# Designing a minibinder against a Streptomyces globin

The target was a globin from Streptomyces, or possibly one domain of it. Its binding site was a mostly helical surface that mixed nonpolar and charged side chains and adjoined an acidic loop.

Target sequence: MGRTQNATEDVSADGRDSRPVDVETMRATVRRLLSASAPPEAAELETLTQLLRGHIAVLIPEVQAAADAMPEDDIPRYCALACIGEAHRKVGIDAGPGLPNQLAHARRLARVVNALVDHHESLG

Starting binder, 67 residues: MEGLTEEEREEREREEREREKREFLERVDEFMRRAMKRRGYKSLEAYYEDRREEIEELLRMIEELFR

In silico complex, binder last:
Amino acid sequence: MGRTQNATEDVSADGRDSRPVDVETMRATVRRLLSASAPPEAAELETLTQLLRGHIAVLIPEVQAAADAMPEDDIPRYCALACIGEAHRKVGIDAGPGLPNQLAHARRLARVVNALVDHHESLG
Amino acid sequence: MEGLTEEEREEREREEREREKREFLERVDEFMRRAMKRRGYKSLEAYYEDRREEIEELLRMIEELFR
């Protein structure tokens, strides 16, 4: 329920003041990995990977709740749930050694974040 | 897989993405067939046509997810 989407000064971390998912920030993280002209260096890549993991952790319960409210056997519902399953699989895999493997892993996480945001926006 | 050329690494990554995509599509197909039966459709083509817009959106998501 929590319809408090206001940008008022009441931005406390109390659960009563639900905030919208910060889609703009999440998509910016994705663009840094998928659209930038130069790949990140190792230190930035590690930071981006942790940000993507955090974005996924925030998105999963939001998308899950929206999907749970939909009819059983609904195609958009299943798509969202399947995307959540893929997110869990990707987060659970360790990247291989070396920058190229770490970059490929981060980009896979970025694509998952992008898809989860799409579901959040479409179901929400 | 140290020692791979850049070309070999790119090929392995492409093959891995294609495998992951195929596995994902298999799970989707399994779901769609069950949903089709519950809804009384006799063929998957008829079910997909009635849900065309949703199926097209799903396929677009899959293409982006595994690009």

All structures and binding effects described here were predicted by computation, and none was measured.

In the starting model, the binder's two helices laid nonpolar side chains against target I75, Y78, C79 and A82, while its first helix formed salt bridges with target E86, K90 and R108. Each step mutated the running best binder and was compared with it. Mutations were carried forward only where stated.

## The surface around target I75 and Y78

Step 1 combined E to Y at position 20, F to V at position 31 and R to Q at position 67, and its predicted effect was to reduce binding greatly. Binder E20 had paired with target K90 and R108, binder F31 had rested on target Y78, and binder R67 had grazed target R111. The variant could not be placed reliably, perhaps because it gave up charge pairing and nonpolar surface together.

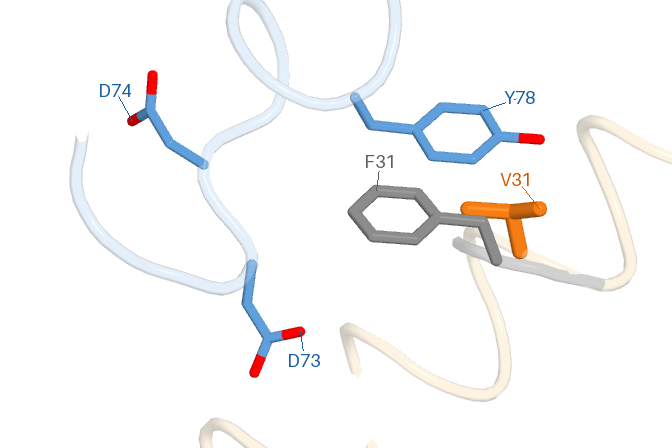
F to V at position 31, overlaid on the earlier pose, with the old side chain gray, the new one orange and target D73, D74 and Y78 blue. Each close-up shows one of several predicted models, with close polar atoms joined by dashes; the text counts only contacts that most of the models share.

When step 2 introduced Y to K at position 47, the predicted complex was far weaker. This second-helix tyrosine had only brushed target D73 and I75, yet no dependable pose emerged without it. Such light contacts did not explain so large a loss.

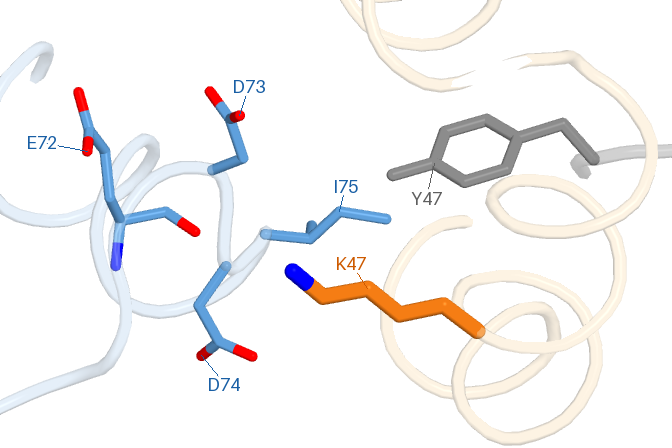
Y to K at position 47, overlaid on the earlier pose beside target E72, D73, D74 and I75.

Step 3, F to H at position 31 with F to K at position 66, was unfavorable for predicted binding. The binder adopted a different pose, in which its residue 31 had left target Y78 for I75 and P76 and its residue 66 had lost target E86. Both mutations made a nonpolar side chain polar, and either could have been responsible.

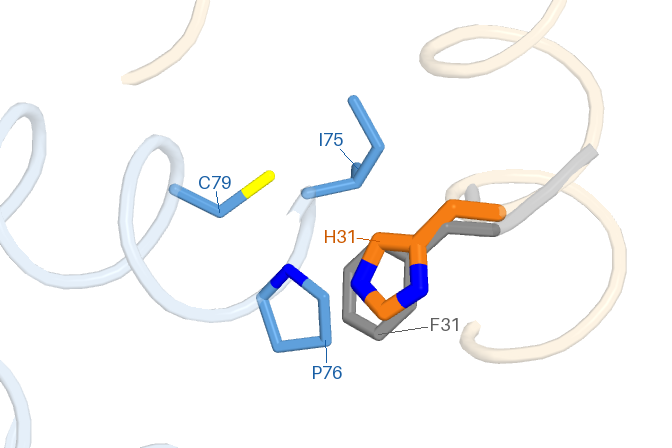
F to H at position 31 near target I75, P76 and C79, with the old binder overlaid on the new pose.

With Y to H at position 47 in step 4, computed affinity fell sharply. The faint contacts with target D73 and I75 again gave way to an uncertain pose. Since neither lysine nor a smaller polar ring could replace it, the tyrosine may have helped hold the binder's own helices in place.

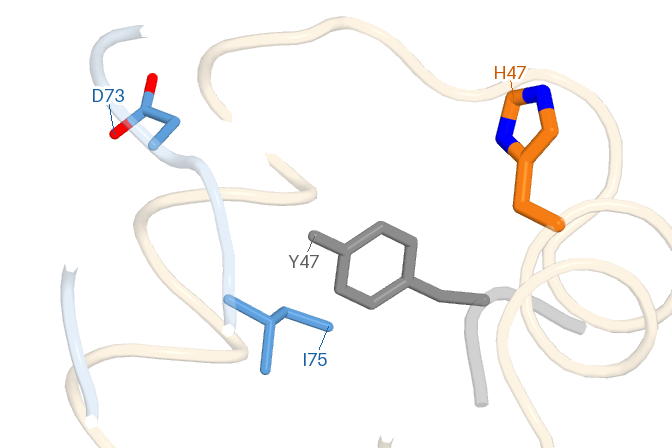
Y to H at position 47, overlaid on the earlier pose beside target D73 and I75.

In the step 5 variant, R to H at position 39, predicted recognition of the target was much poorer. The arginine had lightly touched target D73 and D74, whereas the histidine hydrogen-bonded to target D118 in a shifted pose. Binder E16, L65 and F66 lost their respective contacts with target R108, V112 and E86. A positive charge beside the acidic loop may have helped orient the binder.

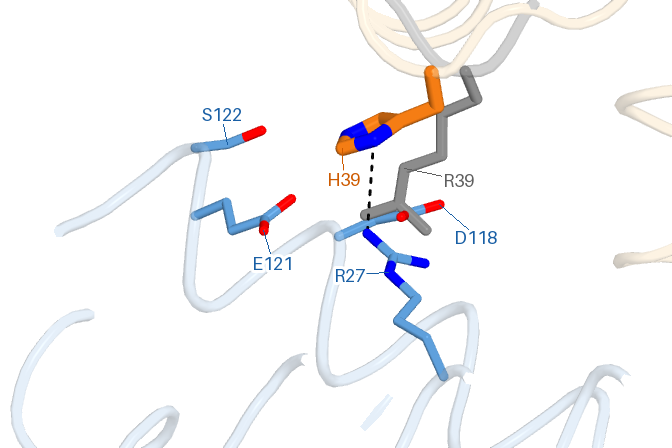
R to H at position 39 near target R27, D118, E121 and S122, with the old binder overlaid on the new pose.

## Along the target helix from I75 to K90

Step 6 joined R to W at position 27, E to F at position 54 and I to L at position 55, which greatly reduced predicted binding. Binder R27 had formed a salt bridge with target E86, and binder E54 and I55 had both lain against target I75. No trustworthy pose remained to show what the replacements did.

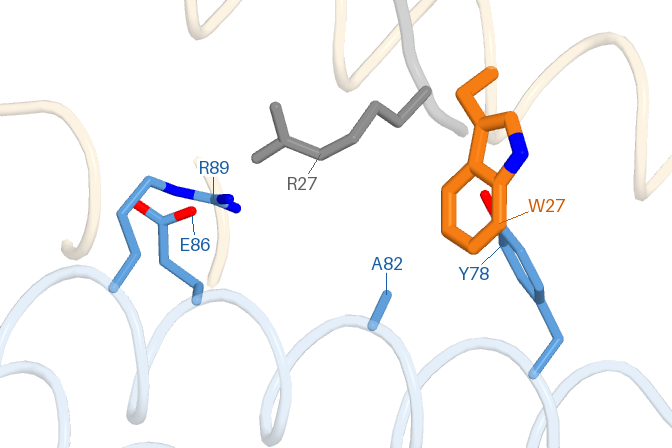
R to W at position 27, with target Y78, A82, E86 and R89.

When step 7 introduced R to W at position 27, F to M at position 31 and L to Y at position 58, the modelled complex was much weaker. The original side chains had met target E86, Y78 and C79, respectively, and the variant's placement was uncertain. Losing the arginine's salt bridge was a plausible cost here and in step 6, but neither step isolated it.

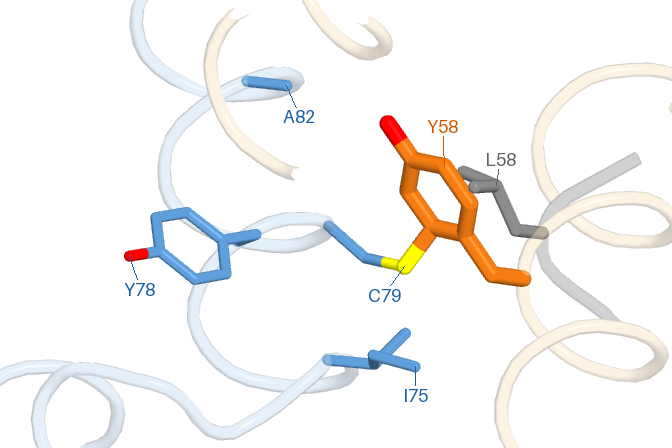
L to Y at position 58, with target I75, Y78, C79 and A82.

Step 8, comprising E to D at position 20, F to S at position 31 and R to L at position 67, was predicted to be unfavorable for binding. Binder D20, probably too short, lost the salt bridges to target K90 and R108 but stayed near the like-charged target E86. Binder S31 still touched target Y78, and binder L67 gained packing and a backbone hydrogen bond with target R111. New contacts around target D73 and I75 evidently did not compensate.

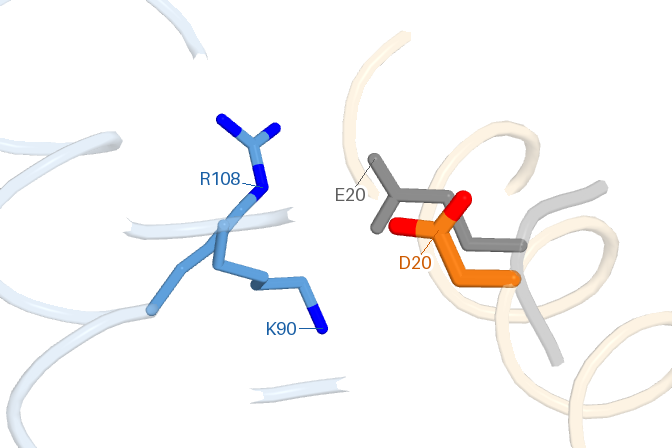
E to D at position 20, with target K90 and R108.

## The stretch from target P100 to D118

With M to N at position 1 and E to D at position 13 in step 9, predicted affinity rose, and the variant became the running best. Binder E13 had only skimmed target A104 and R108, but the aspartate made a salt bridge and a backbone hydrogen bond with that arginine. Binder residue 1, previously free, now grazed target P97 and N101, and binder R12 hydrogen-bonded to the latter. The new charge pair seemed the likelier contributor, although the mutations were not separated.

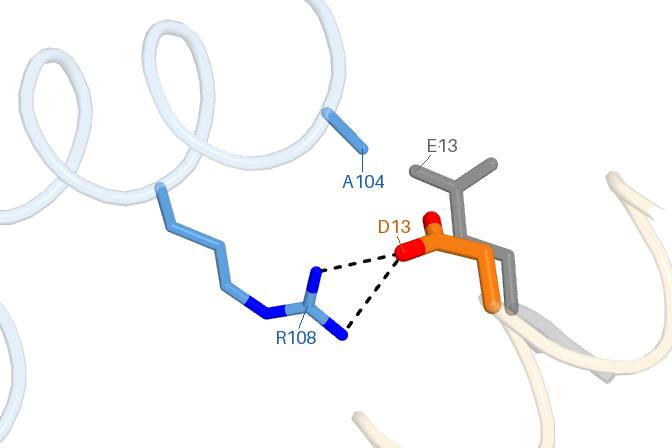
E to D at position 13, with target A104 and R108.

In the step 10 variant, E to K at position 64, computed recognition was better, and the mutation was kept. The glutamate had scarcely reached target R111, whereas the lysine formed a salt bridge with target D118. This pairing apparently outweighed the loss of two links, from binder R12 to target N101 and from binder R38 to target E72.

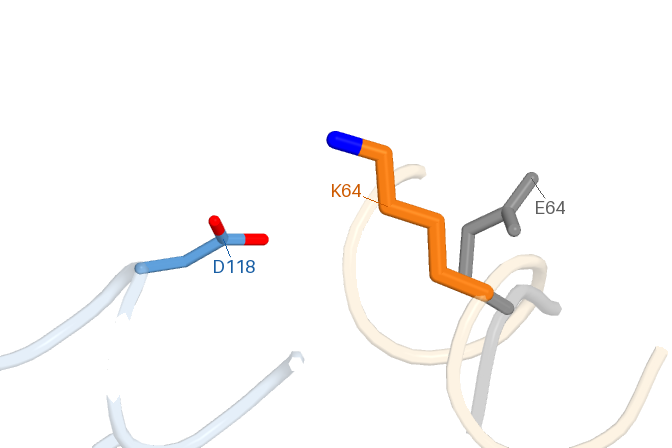
E to K at position 64, with target D118.

Step 11 combined R to W at position 9, A to F at position 35 and I to A at position 62, improving predicted binding, and all three were carried forward. Where binder R9 had touched only target P100, the broad tryptophan ring also covered target N101 and A104. Binder F35 reached target D73 and Y78, which alanine had not, while binder residue 62 made no lasting target contact in either form. Binder M32 and L58 also closed onto target Y78. Added aromatic packing was a reasonable explanation, though no single mutation could be credited.

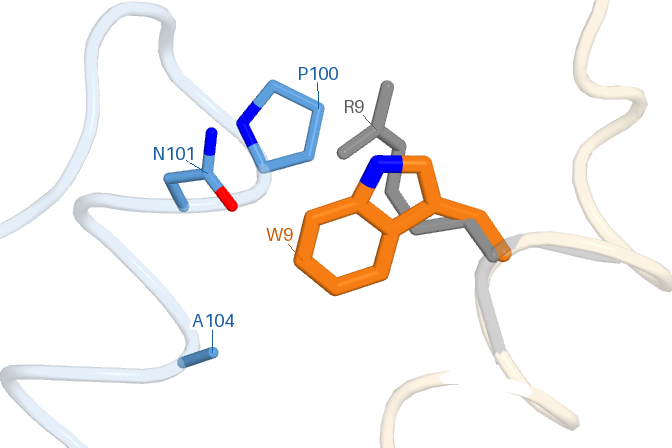
R to W at position 9, with target P100, N101 and A104.

## The packing around target Y78 and C79

When step 12 introduced W to R at position 9 and L to F at position 58, the predicted complex was weaker. Binder residue 9 retreated to target P100 alone, and the salt bridge to target R108 passed from binder D13 to E16. The phenylalanine met target Y78 and C79 just as leucine had, so its extra bulk found no new partner.

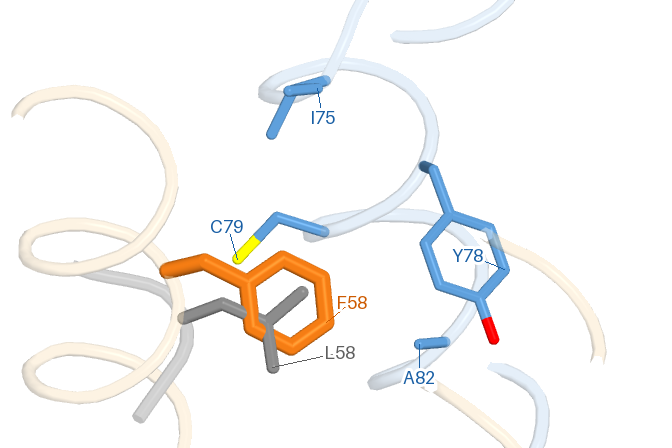
L to F at position 58, with target I75, Y78, C79 and A82.

Step 13, with W to R at position 9, F to Y at position 31 and F to A at position 35, was strongly unfavorable for computed binding. In a different pose, binder residues 9 and 35 lost steady contact, and binder residue 31 moved from target Y78 to I75, P76 and C79. Histidine had moved similarly in step 3, suggesting that polar rings suited this position poorly, although both came with other mutations.

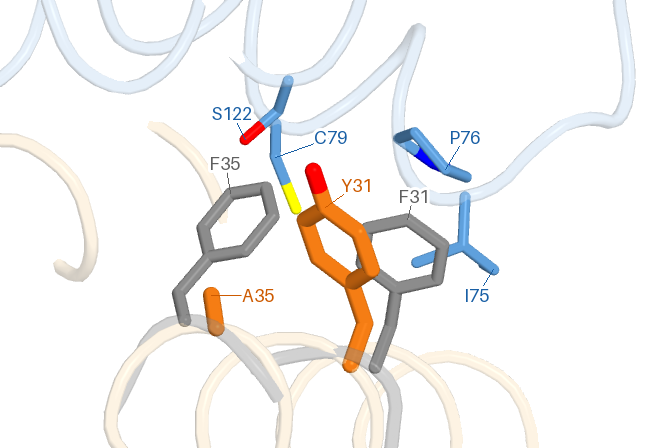
F to Y at position 31 and F to A at position 35 near target I75, P76, C79 and S122, with the old binder overlaid on the new pose.

With V to G at position 28 in step 14, predicted affinity fell. A backbone hydrogen bond to target Y78 replaced the valine's packing, and binder M32 and L58 lost contact with that tyrosine too. The valine probably supported the whole nonpolar cluster, and flexible glycine may also have loosened the helix.

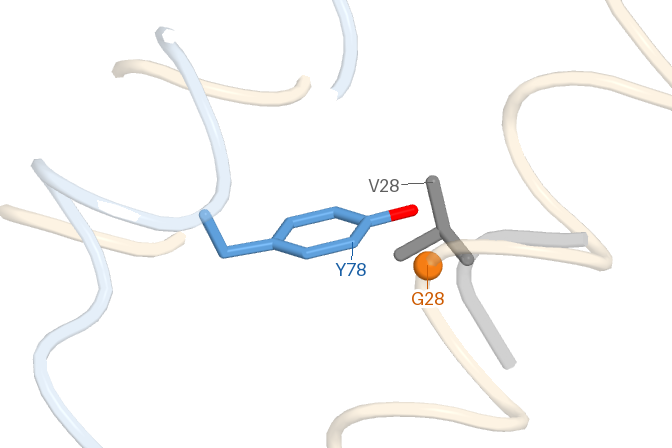
V to G at position 28, with target Y78.

In the step 15 variant, carrying M to F at position 32, L to F at position 58 and M to E at position 61, modelled recognition was poorer. Both phenylalanines merely kept their predecessors' partners among target I75, Y78 and C79. Binder M61 had nestled against target C79, C83 and H119, but the glutamate gave up that packing and sat near target D118, where repulsion was a likely cost.

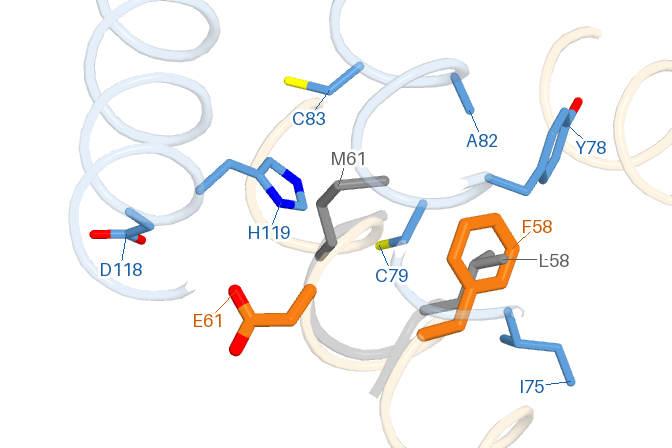
L to F at position 58 and M to E at position 61, with target I75, Y78, C79, A82, C83, D118 and H119.

## The acidic loop and the interface rim

Step 16, E to R at position 54, reduced predicted binding. The arginine removed a like-charge pairing with target D74, kept contact with target I75 and hydrogen-bonded to the backbone of target D73. However, it no longer touched target P76, binder R38 lost its packing on target D73, and binder R67 lost its backbone hydrogen bond with target R111. These scattered losses may have outweighed the better charge match.

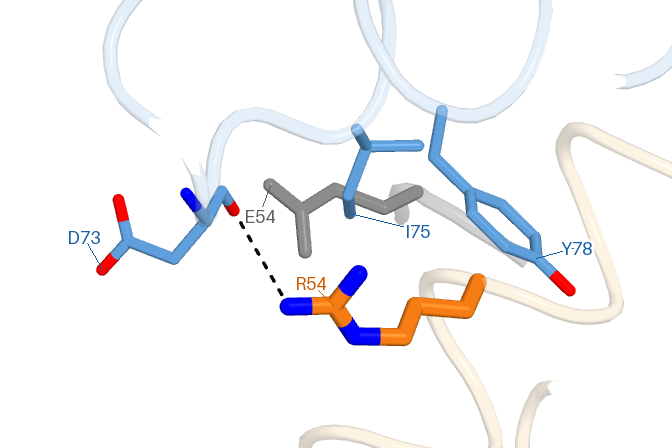
E to R at position 54 near target D73, I75 and Y78, with the old binder overlaid on the new pose.

When step 17 introduced R to K at position 39, the predicted complex was about as tight as before, and the running best stood. Lysine packed against target D73 and formed a salt bridge where arginine had made only glancing contact. Together with step 5, this suggested that keeping the positive charge mattered more than forming a close pair.

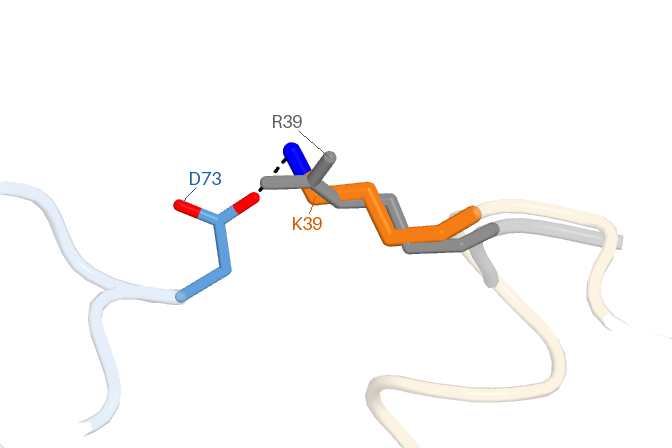
R to K at position 39, with target D73.

Step 18, combining F to L at position 35, L to P at position 58 and K to Y at position 64, was roughly neutral for predicted binding and was not kept. Binder L35 and P58 both lost target Y78, the former retaining target D73 and the latter touching target I75 and C79. Binder Y64 exchanged the salt bridge to target D118 for packing on target R111 and N114, with a hydrogen bond to the asparagine. Gains may have balanced losses, though the contacts did not explain the tolerance of proline in a helix.

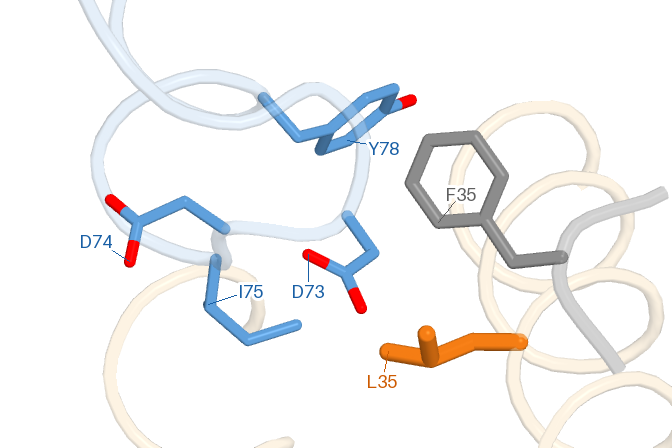
F to L at position 35, with target D73, D74, I75 and Y78.

With E to R at position 26 in step 19, computed affinity stayed about where it was, and the mutation was not adopted. Neither side chain held a steady contact with the target, which probably explained why reversing the charge mattered so little.

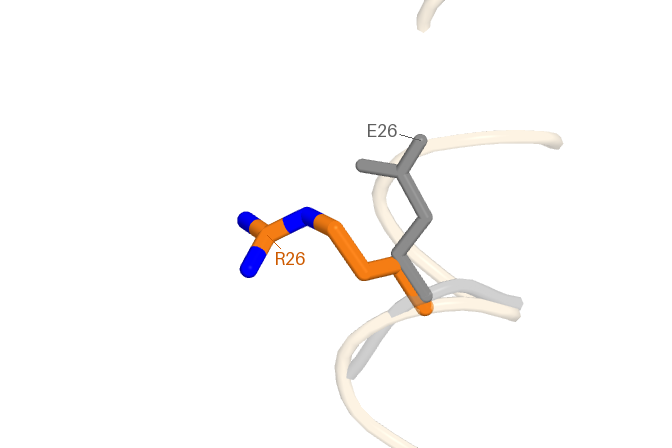
E to R at position 26, with no target residue near enough to be drawn.

## The interface as a whole

The best design overall was that of step 11, whose predicted binding was far better than the starting binder's and whose interface was modelled with confidence. Its new residues were N1, W9, D13, F35, A62 and K64.

Final sequence: NEGLTEEEWEERDREEREREKREFLERVDEFMRRFMKRRGYKSLEAYYEDRREEIEELLRMAEKLFR

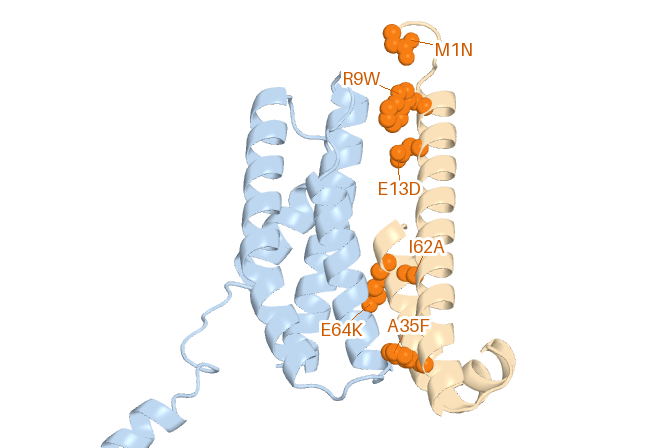
The final complex, with the target pale blue, the binder pale orange and side chains that differ from the start shown as orange spheres.

The predictions favored a nonpolar center, with binder V28, F31, M32, F35 and L58 gathered around target Y78, binder I55 on target I75, and binder M61 against target C79, C83 and H119. They also favored a design with a broad ring at binder position 9, covering target P100, N101 and A104. Of these positions, only 28 was tested alone.

Around that center, the favored designs matched charges with side chains of suitable reach: binder D13 to target R108, binder E20 to target K90 and R108, binder R27 to target E86, and binder K64 to target D118. Despite their modest starting contacts, binder position 47 did best with tyrosine, and position 39 with arginine or lysine.

The clearest things to avoid in the binder, according to single-mutation predictions, were lysine or histidine at 47, histidine at 39, glycine at 28 and arginine at 54. With less certainty, the combined mutations argued against replacing binder E20, R27 or F31, putting an aromatic ring at 58, or placing a charge at 61 or 66.